The target is a TIGR03089 family protein from Arthrobacter.

Target sequence: MAPLKSVAELCESLRSASGAPRLIWYGPGSERVELSGRVLENWVAKTSNMLVEELDAVAGTVVAVGMPPHWKSLVWALASWQVGAVTVLRDETVRNEGTAPGDGAPVDVRLTMDAAPEAPVGRGGGREDELLVLVAPGALDMRWPGTLPSGAVDYAATVRAFGDVYLEDPADSSAELIRAGGKSFTFNDLLDGADQPAEGIWLVPASLPLLTVLPAAVRIWAAGGTVVLVHPEVEVTDRLMEGERVTARLAV

Starting binder sequence: SNDEEKEIIEELIEEIEDRIDELKEVYEEIKEADPNDEFEKRKILSKLIFILMELMDTLMQLKKELER

Predicted structure:
């Protein structure tokens, strides 16, 4: 099988994958979500269509990912990359007090799962023009469970209205995908890891930084593998490892 | 435009067929499940609920396209 060269090829490989899951999420409250490659790509396509049609995304749109690793944050990353947007993440290895994702650059879309999100002060330029998107974490959440700040977009209430097929031309295969702590990563940069595992069912702790989880997920999926993403509150027992047929654990 | 709408409907039908195949597989898992294995029952239930939610979303999209 030829190596993948772009996000578009990755998304197509997920859409055309047979049977086996590609993403399994273990969340608080005994939540378990299992997505085949086809269903994962359906969520990615819906989110990409929402980005273009509702959020006015274009190539170069800046999406600040203010969410921890989560099945929905992985969907948003893939969807952003598919439309030519760049995701801005925190670099957990560089701690700058008072520094938020997207430090030093304008942010067009800000994603959050926080129950009490910080709303931009006023409107009229820079951060004041950014759109706030609230991402309810539950798979069965049909809308944001709390009060929606003025002008904010409710992902759960909106995304299901968009189509499962993304029909726009592919984004530039050399486009910047991730920006974090002054670093920049393209698709090829995410795959650059000769000592990384090939295939298998990988347990990935959601306590790891998103800057670690996203490249690992891309490499695992590119090898035809499965990501089992586990929230920090969920105990990883021998039964979970056996029941999901985990073959490897992602180590820092 | 009519060709584009026809293609969308065909994709939605394929999605419905895929969800139905997945439901059939889960049904076989239910029939073979150990009734005393709580982990297995939780896993099967999570698959069933999510597949049904995805099927409902697809059916709502198909309804919308057919009403155009």
């Amino acid at each position: 099988m030829a190596p993948l060269k772009s996000v578009a090829e990755l998304c197509e490989s997920l859409r055309s994958a047979s049977g086996a899951p590609r993403l399994i999420w273990y969340g608080p409250g005994s939540e378990r979500v299992e997505l085949s490659g086809r269903v994962l790509e359906n969520w990615v396509a819906k989110t990409s269509n929402m980005l273009v049609e509702e959020l006015d995304a274009v190539a170069g749109t800046v999406v600040a990912v203010g969410m921890p690793p989560h099945w929905k944050s992985l969907v948003w990353a893939l969807a952003s990359w598919q439309v030519g947007a760049v995701t801005v993440l925190r670099d957990e290895t560089v701690r700058n007090e008072g520094t938020a994702p997207g430090d030093g650059a304008p942010v067009d879309v800000r994603l959050t799962m926080d129950a009490a999100p910080e709303a931009p002060v006023g409107r009229g330029g820079g951060r004041e023009d950014e759109l706030l998107v609230l991402v309810a974490p539950g798979a069965l959440d049909m809308r944001w469970p709390g009060t929606l700040p003025s002008g904010a977009v409710d992902y759960a209430a909106t995304v299901r209205a968009f189509g499962d097929v993304y029909l726009e031309d592919p984004a530039d295969s050399s486009a910047e995908l991730i920006r974090a702590g002054g670093k920049s990563f393209t698709f090829n940069d995410l795959l650059d890891g000769a000592d990384q595992p090939a295939e298998g069912i990988w347990l990935v702790p959601a306590s790891l930084p998103l800057l670690t989880v996203l490249p690992a997920a891309v490499r695992i999926w590119a090898a035809g593998g499965t990501v089992v993403l586990v929230h920090p509150e969920v105990e990883v027992t021998d039964r979970l490892m056996e029941g999901e047929r985990v073959t490897a654990r992602l180590a820092v | 435009s009519n060709d584009e709408e026809k293609e969308i409907i065909e994709e939605l039908i394929e999605e419905i067929e895929d969800r139905i195949d997945e439901l059939k597989e889960v049904y076989e898992e239910i029939k073979e499940a150990d009734p005393n294995d709580e982990f297995e029952k939780r896993k099967i239930l999570s698959k069933l609920i999510f597949i049904l939610m995805e099927l409902m979303d697809t059916l709502m999209q198909l309804k919308k396209e057919l009403e155009r």

All structures and binding outcomes here are computed, and none is measured.

With the starting binder as the reference, what comes of changing its aspartate 18 to threonine and glutamate 54 to aspartate? The design is predicted to bind worse. On the first helix, Thr18 loses the salt bridge to target Arg38. On the second, the shorter Asp54 still touches target Val39 but trades packing and a hydrogen bond with Trp43 for a hydrogen bond to Asn42. Lost reach may matter, though neither edit is tested alone.

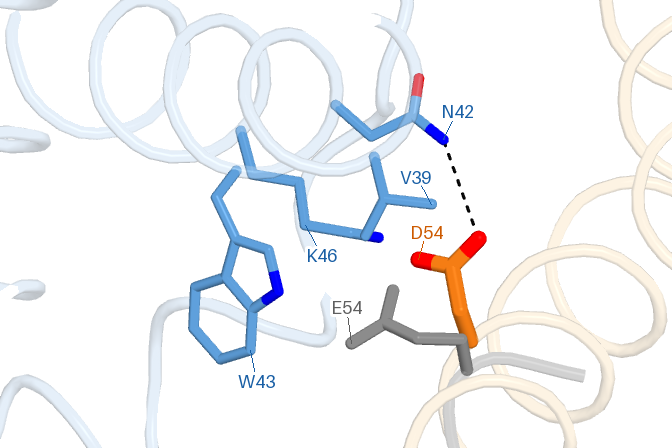
Glutamate 54 to aspartate near target Val39, Asn42 and Trp43, with the old side chain gray, the new one orange and target residues blue. Each close-up shows one of several predicted models, with close polar atoms joined by dashes; the text goes by what most predictions agree on, which may be fewer bonds.

How does the binder fare with phenylalanine 50 to threonine and lysine 64 to valine? It ranks about level with the reference, which stays. Small, polar Thr50 gives up the ring's packing against target Val33, Leu35 and Ala139, and Val64 loses a faint contact with target Ala161. The pose shifts, and new contacts from binder Phe39 and Arg42 may offset these losses and the broken first-helix salt bridges.

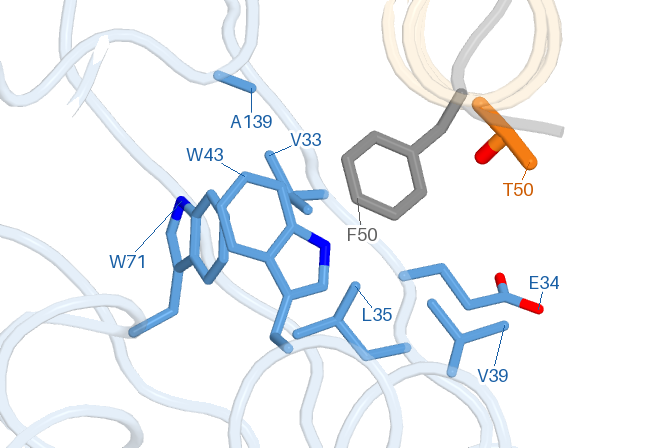
Phenylalanine 50 to threonine near target Val33, Glu34, Leu35 and Ala139.

What about arginine 19 to glutamine with glutamate 40 to leucine? The pair is predicted to be harmful. Binder Arg19 only grazes target Val39 and Asn42, and Gln19 has no lasting contact, while position 40 brushes target Arg239 either way. Binder Glu15 loses its salt bridges to target Arg15 and Arg38, so the cost may be indirect.

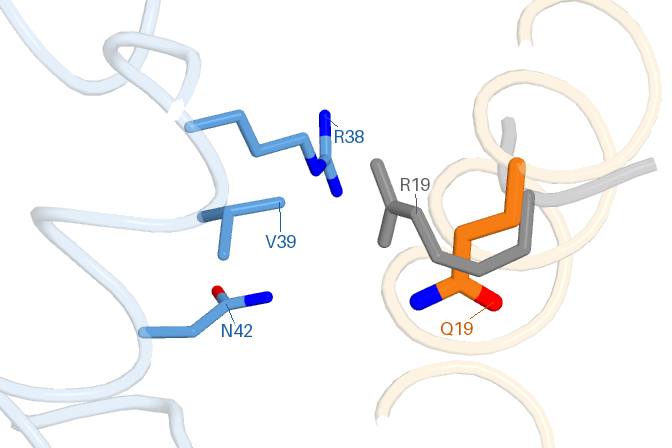
Arginine 19 to glutamine near target Arg38, Val39 and Asn42.

Where do arginine 19 to glutamate, arginine 42 to lysine and methionine 53 to glutamine leave the design? It ranks lower. Glu19 brings a negative charge near target Asp164, which may repel it. Lys42 loses the hydrogen bond to the backbone of target Ser30, and Gln53 only skims target Leu140 and Arg160, where methionine packs. The blame cannot be assigned to one edit.

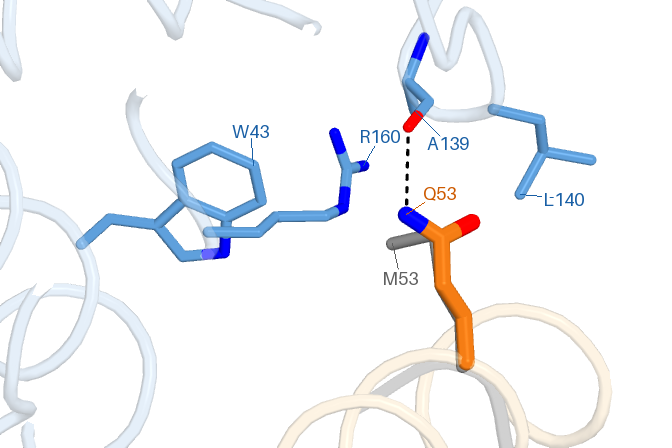
Methionine 53 to glutamine near target Ala139, Leu140 and Arg160.

What follows from serine 46 to aspartate and isoleucine 49 to tyrosine, both on the second helix? Predicted binding is far worse. Asp46 still lies against target Arg32 but loses serine's hydrogen bond and forms no salt bridge. Tyr49 hardly meets target Leu140, against which isoleucine packs. These sites may favor compact side chains, although the contacts do not fully explain so large a drop.

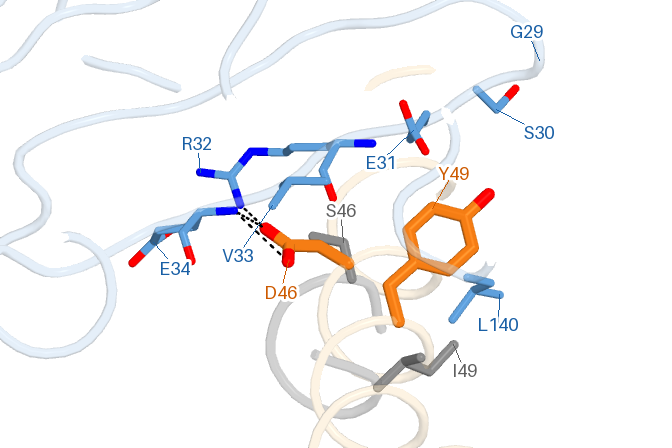
Serine 46 to aspartate and isoleucine 49 to tyrosine near target Arg32 and Leu140.

How do arginine 42 to histidine, phenylalanine 50 to leucine and aspartate 57 to glutamate compare with the reference? Together they rank lower, in a shifted pose. His42 packs against target Tyr26, Ser30 and Arg32 without arginine's hydrogen bond, and Leu50 merely grazes target Val39. Glu57 keeps the salt bridge to target Lys46 but loses Arg160 and approaches Asp164, suggesting that the longer acid is poorly placed.

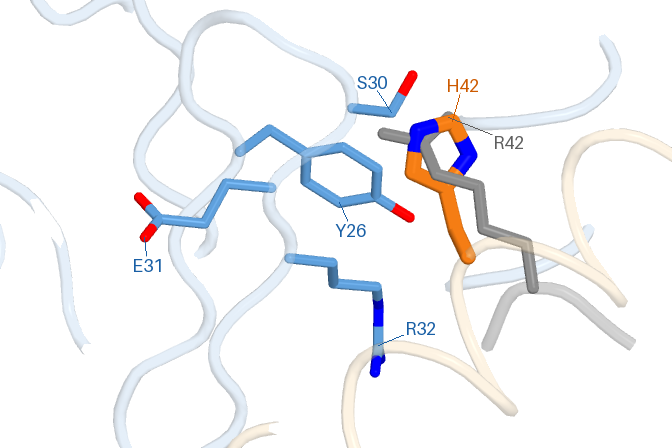
Arginine 42 to histidine near target Tyr26, Ser30 and Arg32.

What is the effect of glutamate 15 to glutamine with arginine 42 to threonine? They are predicted to be harmless, and the reference stays. Neutral Gln15 gives up salt bridges to target Arg15 and Arg38 but keeps its hydrogen bond to Asn42 and removes a like charge beside Asp164, plausibly an even trade. Thr42 scarcely reaches target Ser30, so arginine's hydrogen bond appears dispensable here.

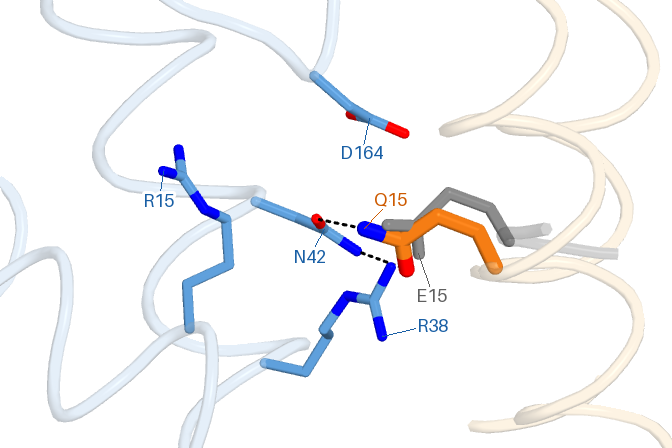
Glutamate 15 to glutamine among target Arg15, Arg38, Asn42 and Asp164.

What happens with arginine 42 to glutamate and lysine 47 to glutamate? The design is predicted to bind worse. Glu42 only brushes target Ser30. Glu47 gains a salt bridge to target Arg32 but sits near Glu34, now a like charge. Binder Ser46 and Lys43 also lose hydrogen bonds to target Arg32 and Gly243, respectively, so the new bridge seems to cost more than it brings.

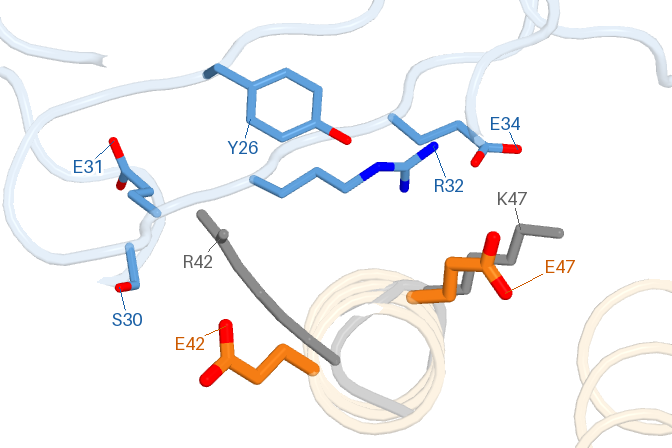
Lysine 47 to glutamate and arginine 42 to glutamate near target Ser30, Arg32 and Glu34.

How does phenylalanine 39 to valine with lysine 43 to glutamate turn out? Predicted binding is about the same, leaving the reference in place. Val39 loses the ring's packing against target Tyr26, Arg239, Leu240 and Gly243. Glu43 exchanges a salt bridge to target Glu244 for one to Arg239, ends the charge repulsion with Arg32 and packs against Tyr26, which may compensate.

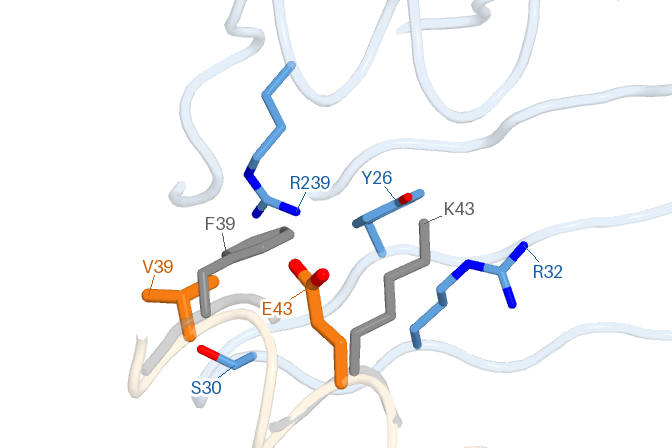
Lysine 43 to glutamate and phenylalanine 39 to valine near target Tyr26, Arg32 and Arg239, with the old binder laid onto the new pose.

And arginine 19 to asparagine, phenylalanine 39 to alanine and lysine 43 to glutamate? This design ranks far lower, and its placement is too uncertain to read contacts from. Since Glu43 is tolerated alongside Val39, suspicion falls on alanine, which offers even less nonpolar surface, on the loss of binder Arg19, or on the combination.

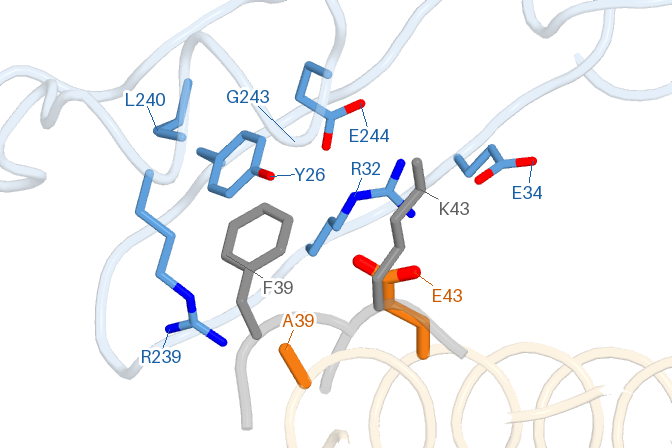
Lysine 43 to glutamate and phenylalanine 39 to alanine near target Tyr26, Arg239, Gly243 and Glu244.

What do glutamate 10 to lysine and methionine 53 to glutamine do? They are predicted to be helpful, and this design becomes the reference. Position 10 has no stable target contact either way. Gln53 keeps methionine's packing on target Leu140 and touches Met142 in place of Arg160. The contacts do not clearly explain the gain, but Gln53's earlier showing probably depends on its companion edits.

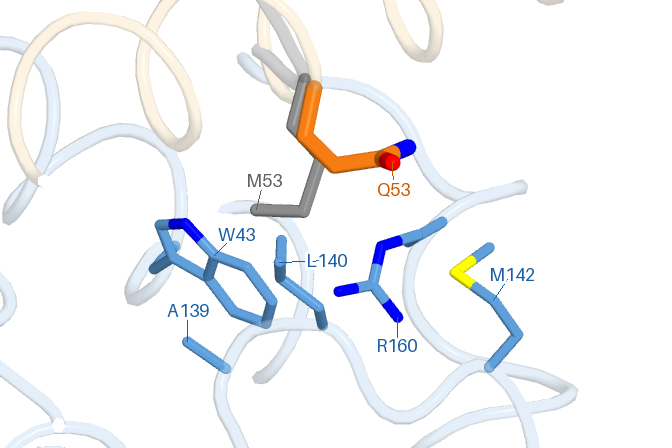
Methionine 53 to glutamine near target Leu140, Met142 and Arg160.

On this reference, what results from aspartate 3 to glutamate, aspartate 18 to glutamate and methionine 60 to alanine? The design ranks higher and takes over as the reference. Position 3 stays out of contact, and Glu18 loses the salt bridge to target Arg38, which thus seems nonessential. Ala60 packs against target Arg160, where methionine has no lasting contact. The smaller side chain may let the helix settle differently, as the pose shifts and binder Glu38 and Lys41 reach target Ser30.

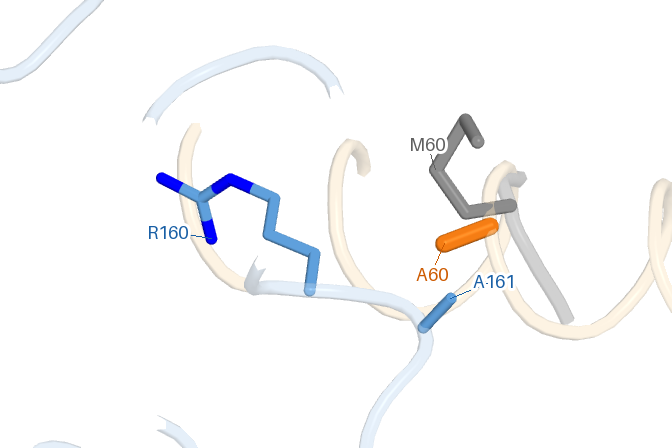
Methionine 60 to alanine near target Arg160 and Ala161, with the old binder laid onto the new pose.

How do glutamate 7 to alanine and glutamate 29 to lysine affect the design? Its rank is essentially unchanged, and the reference holds. Neither first-helix position has a stable target contact before or after, which may explain why the changes in charge matter little.

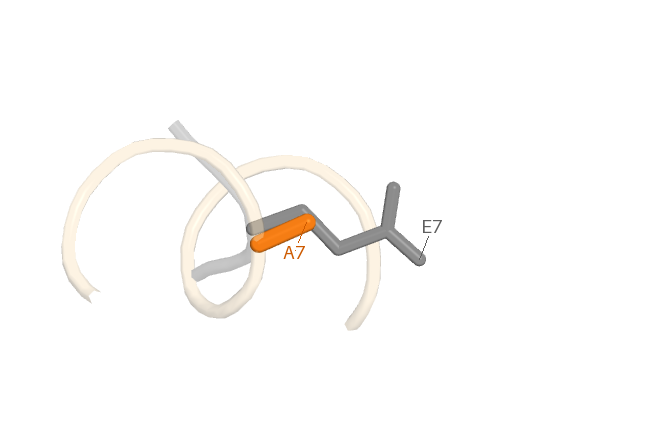
Glutamate 7 to alanine, with no target residue close enough to draw.

What of asparagine 36 to glutamate, between the helices, and arginine 68 to lysine, at the binder's end? The design is predicted to bind better and becomes the reference. Neither position holds a target contact before or after, so the effect is presumably indirect. Binder Tyr27 now packs on target Leu140, binder Lys31 meets target Gly29, and binder Glu40 forms a salt bridge with target Arg239.

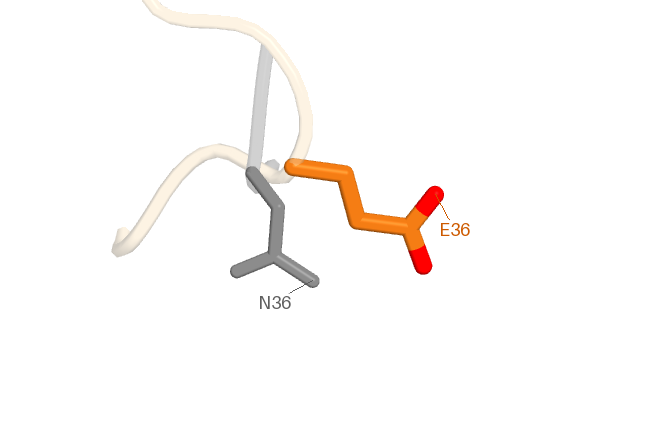
Asparagine 36 to glutamate, with no target residue close enough to draw.

How does the binder respond to tyrosine 27 to tryptophan and arginine 42 to isoleucine? It ranks below the reference. Trp27 packs on target Leu140 just as tyrosine does. In this reference, Arg42 lies against target Tyr26, Ser30, Arg32 and Val234 and hydrogen-bonds to the backbone of Gly27 and Glu31. Short, nonpolar Ile42 keeps only Arg32, making it the likelier cause, even though threonine is tolerated in the starting binder, where arginine does less.

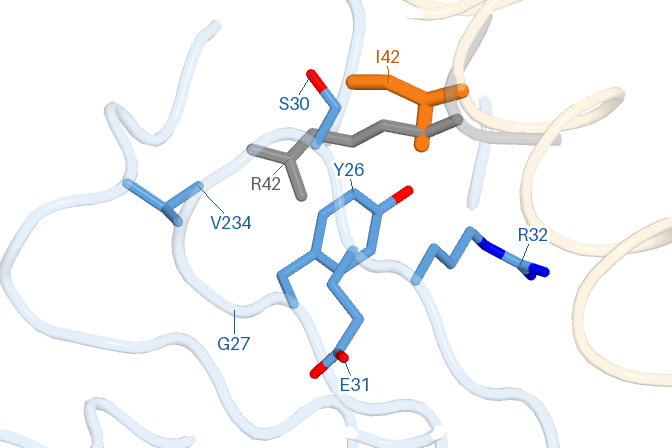
Arginine 42 to isoleucine near target Tyr26, Gly27, Ser30, Glu31, Arg32 and Val234.

The best design is the standing reference, which carries Glu3, Lys10, Glu18, Glu36, Gln53, Ala60 and Lys68. It is predicted to bind far better than the start, with a confidently modelled interface.

Its sequence is: SNEEEKEIIKELIEEIEERIDELKEVYEEIKEADPEDEFEKRKILSKLIFILQELMDTLAQLKKELEK

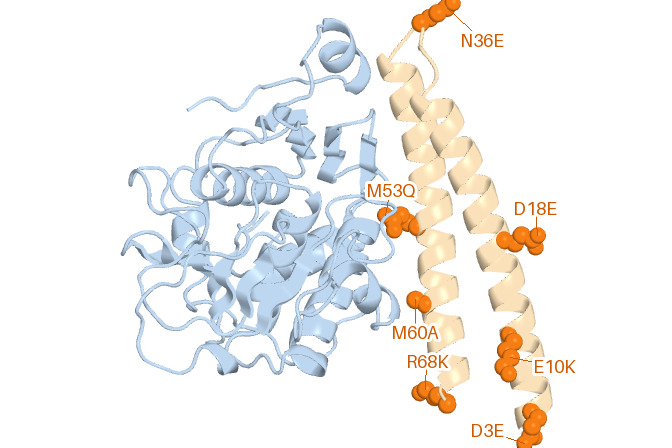
The final complex, with the target pale blue, the binder pale orange and side chains that differ from the start as orange spheres.

The predictions favor an interface carried by the binder's second helix. At its beginning, acidic Asp37 and Glu40 pair with target Arg239, and Phe39 packs alongside. Long, polar Arg42 bonds to the backbone of target Gly27 and Glu31, while small Ser46 hydrogen-bonds to target Arg32. Nonpolar Ile49, Leu52 and Met56, joined by Tyr27 from the first helix, gather around target Leu140. Farther along, polar Gln53 and Gln61, acidic Asp57 and small Ala60 engage target Arg160. The starting salt bridges from the first helix appear expendable.

Because every edit is tested in company, the cautions are tentative. The predictions disfavor aspartate at binder position 46 with tyrosine at 49, alanine at 39 with Arg19 and Lys43 also replaced, isoleucine at 42 in the final pose, and new acids beside target Glu34 or Asp164.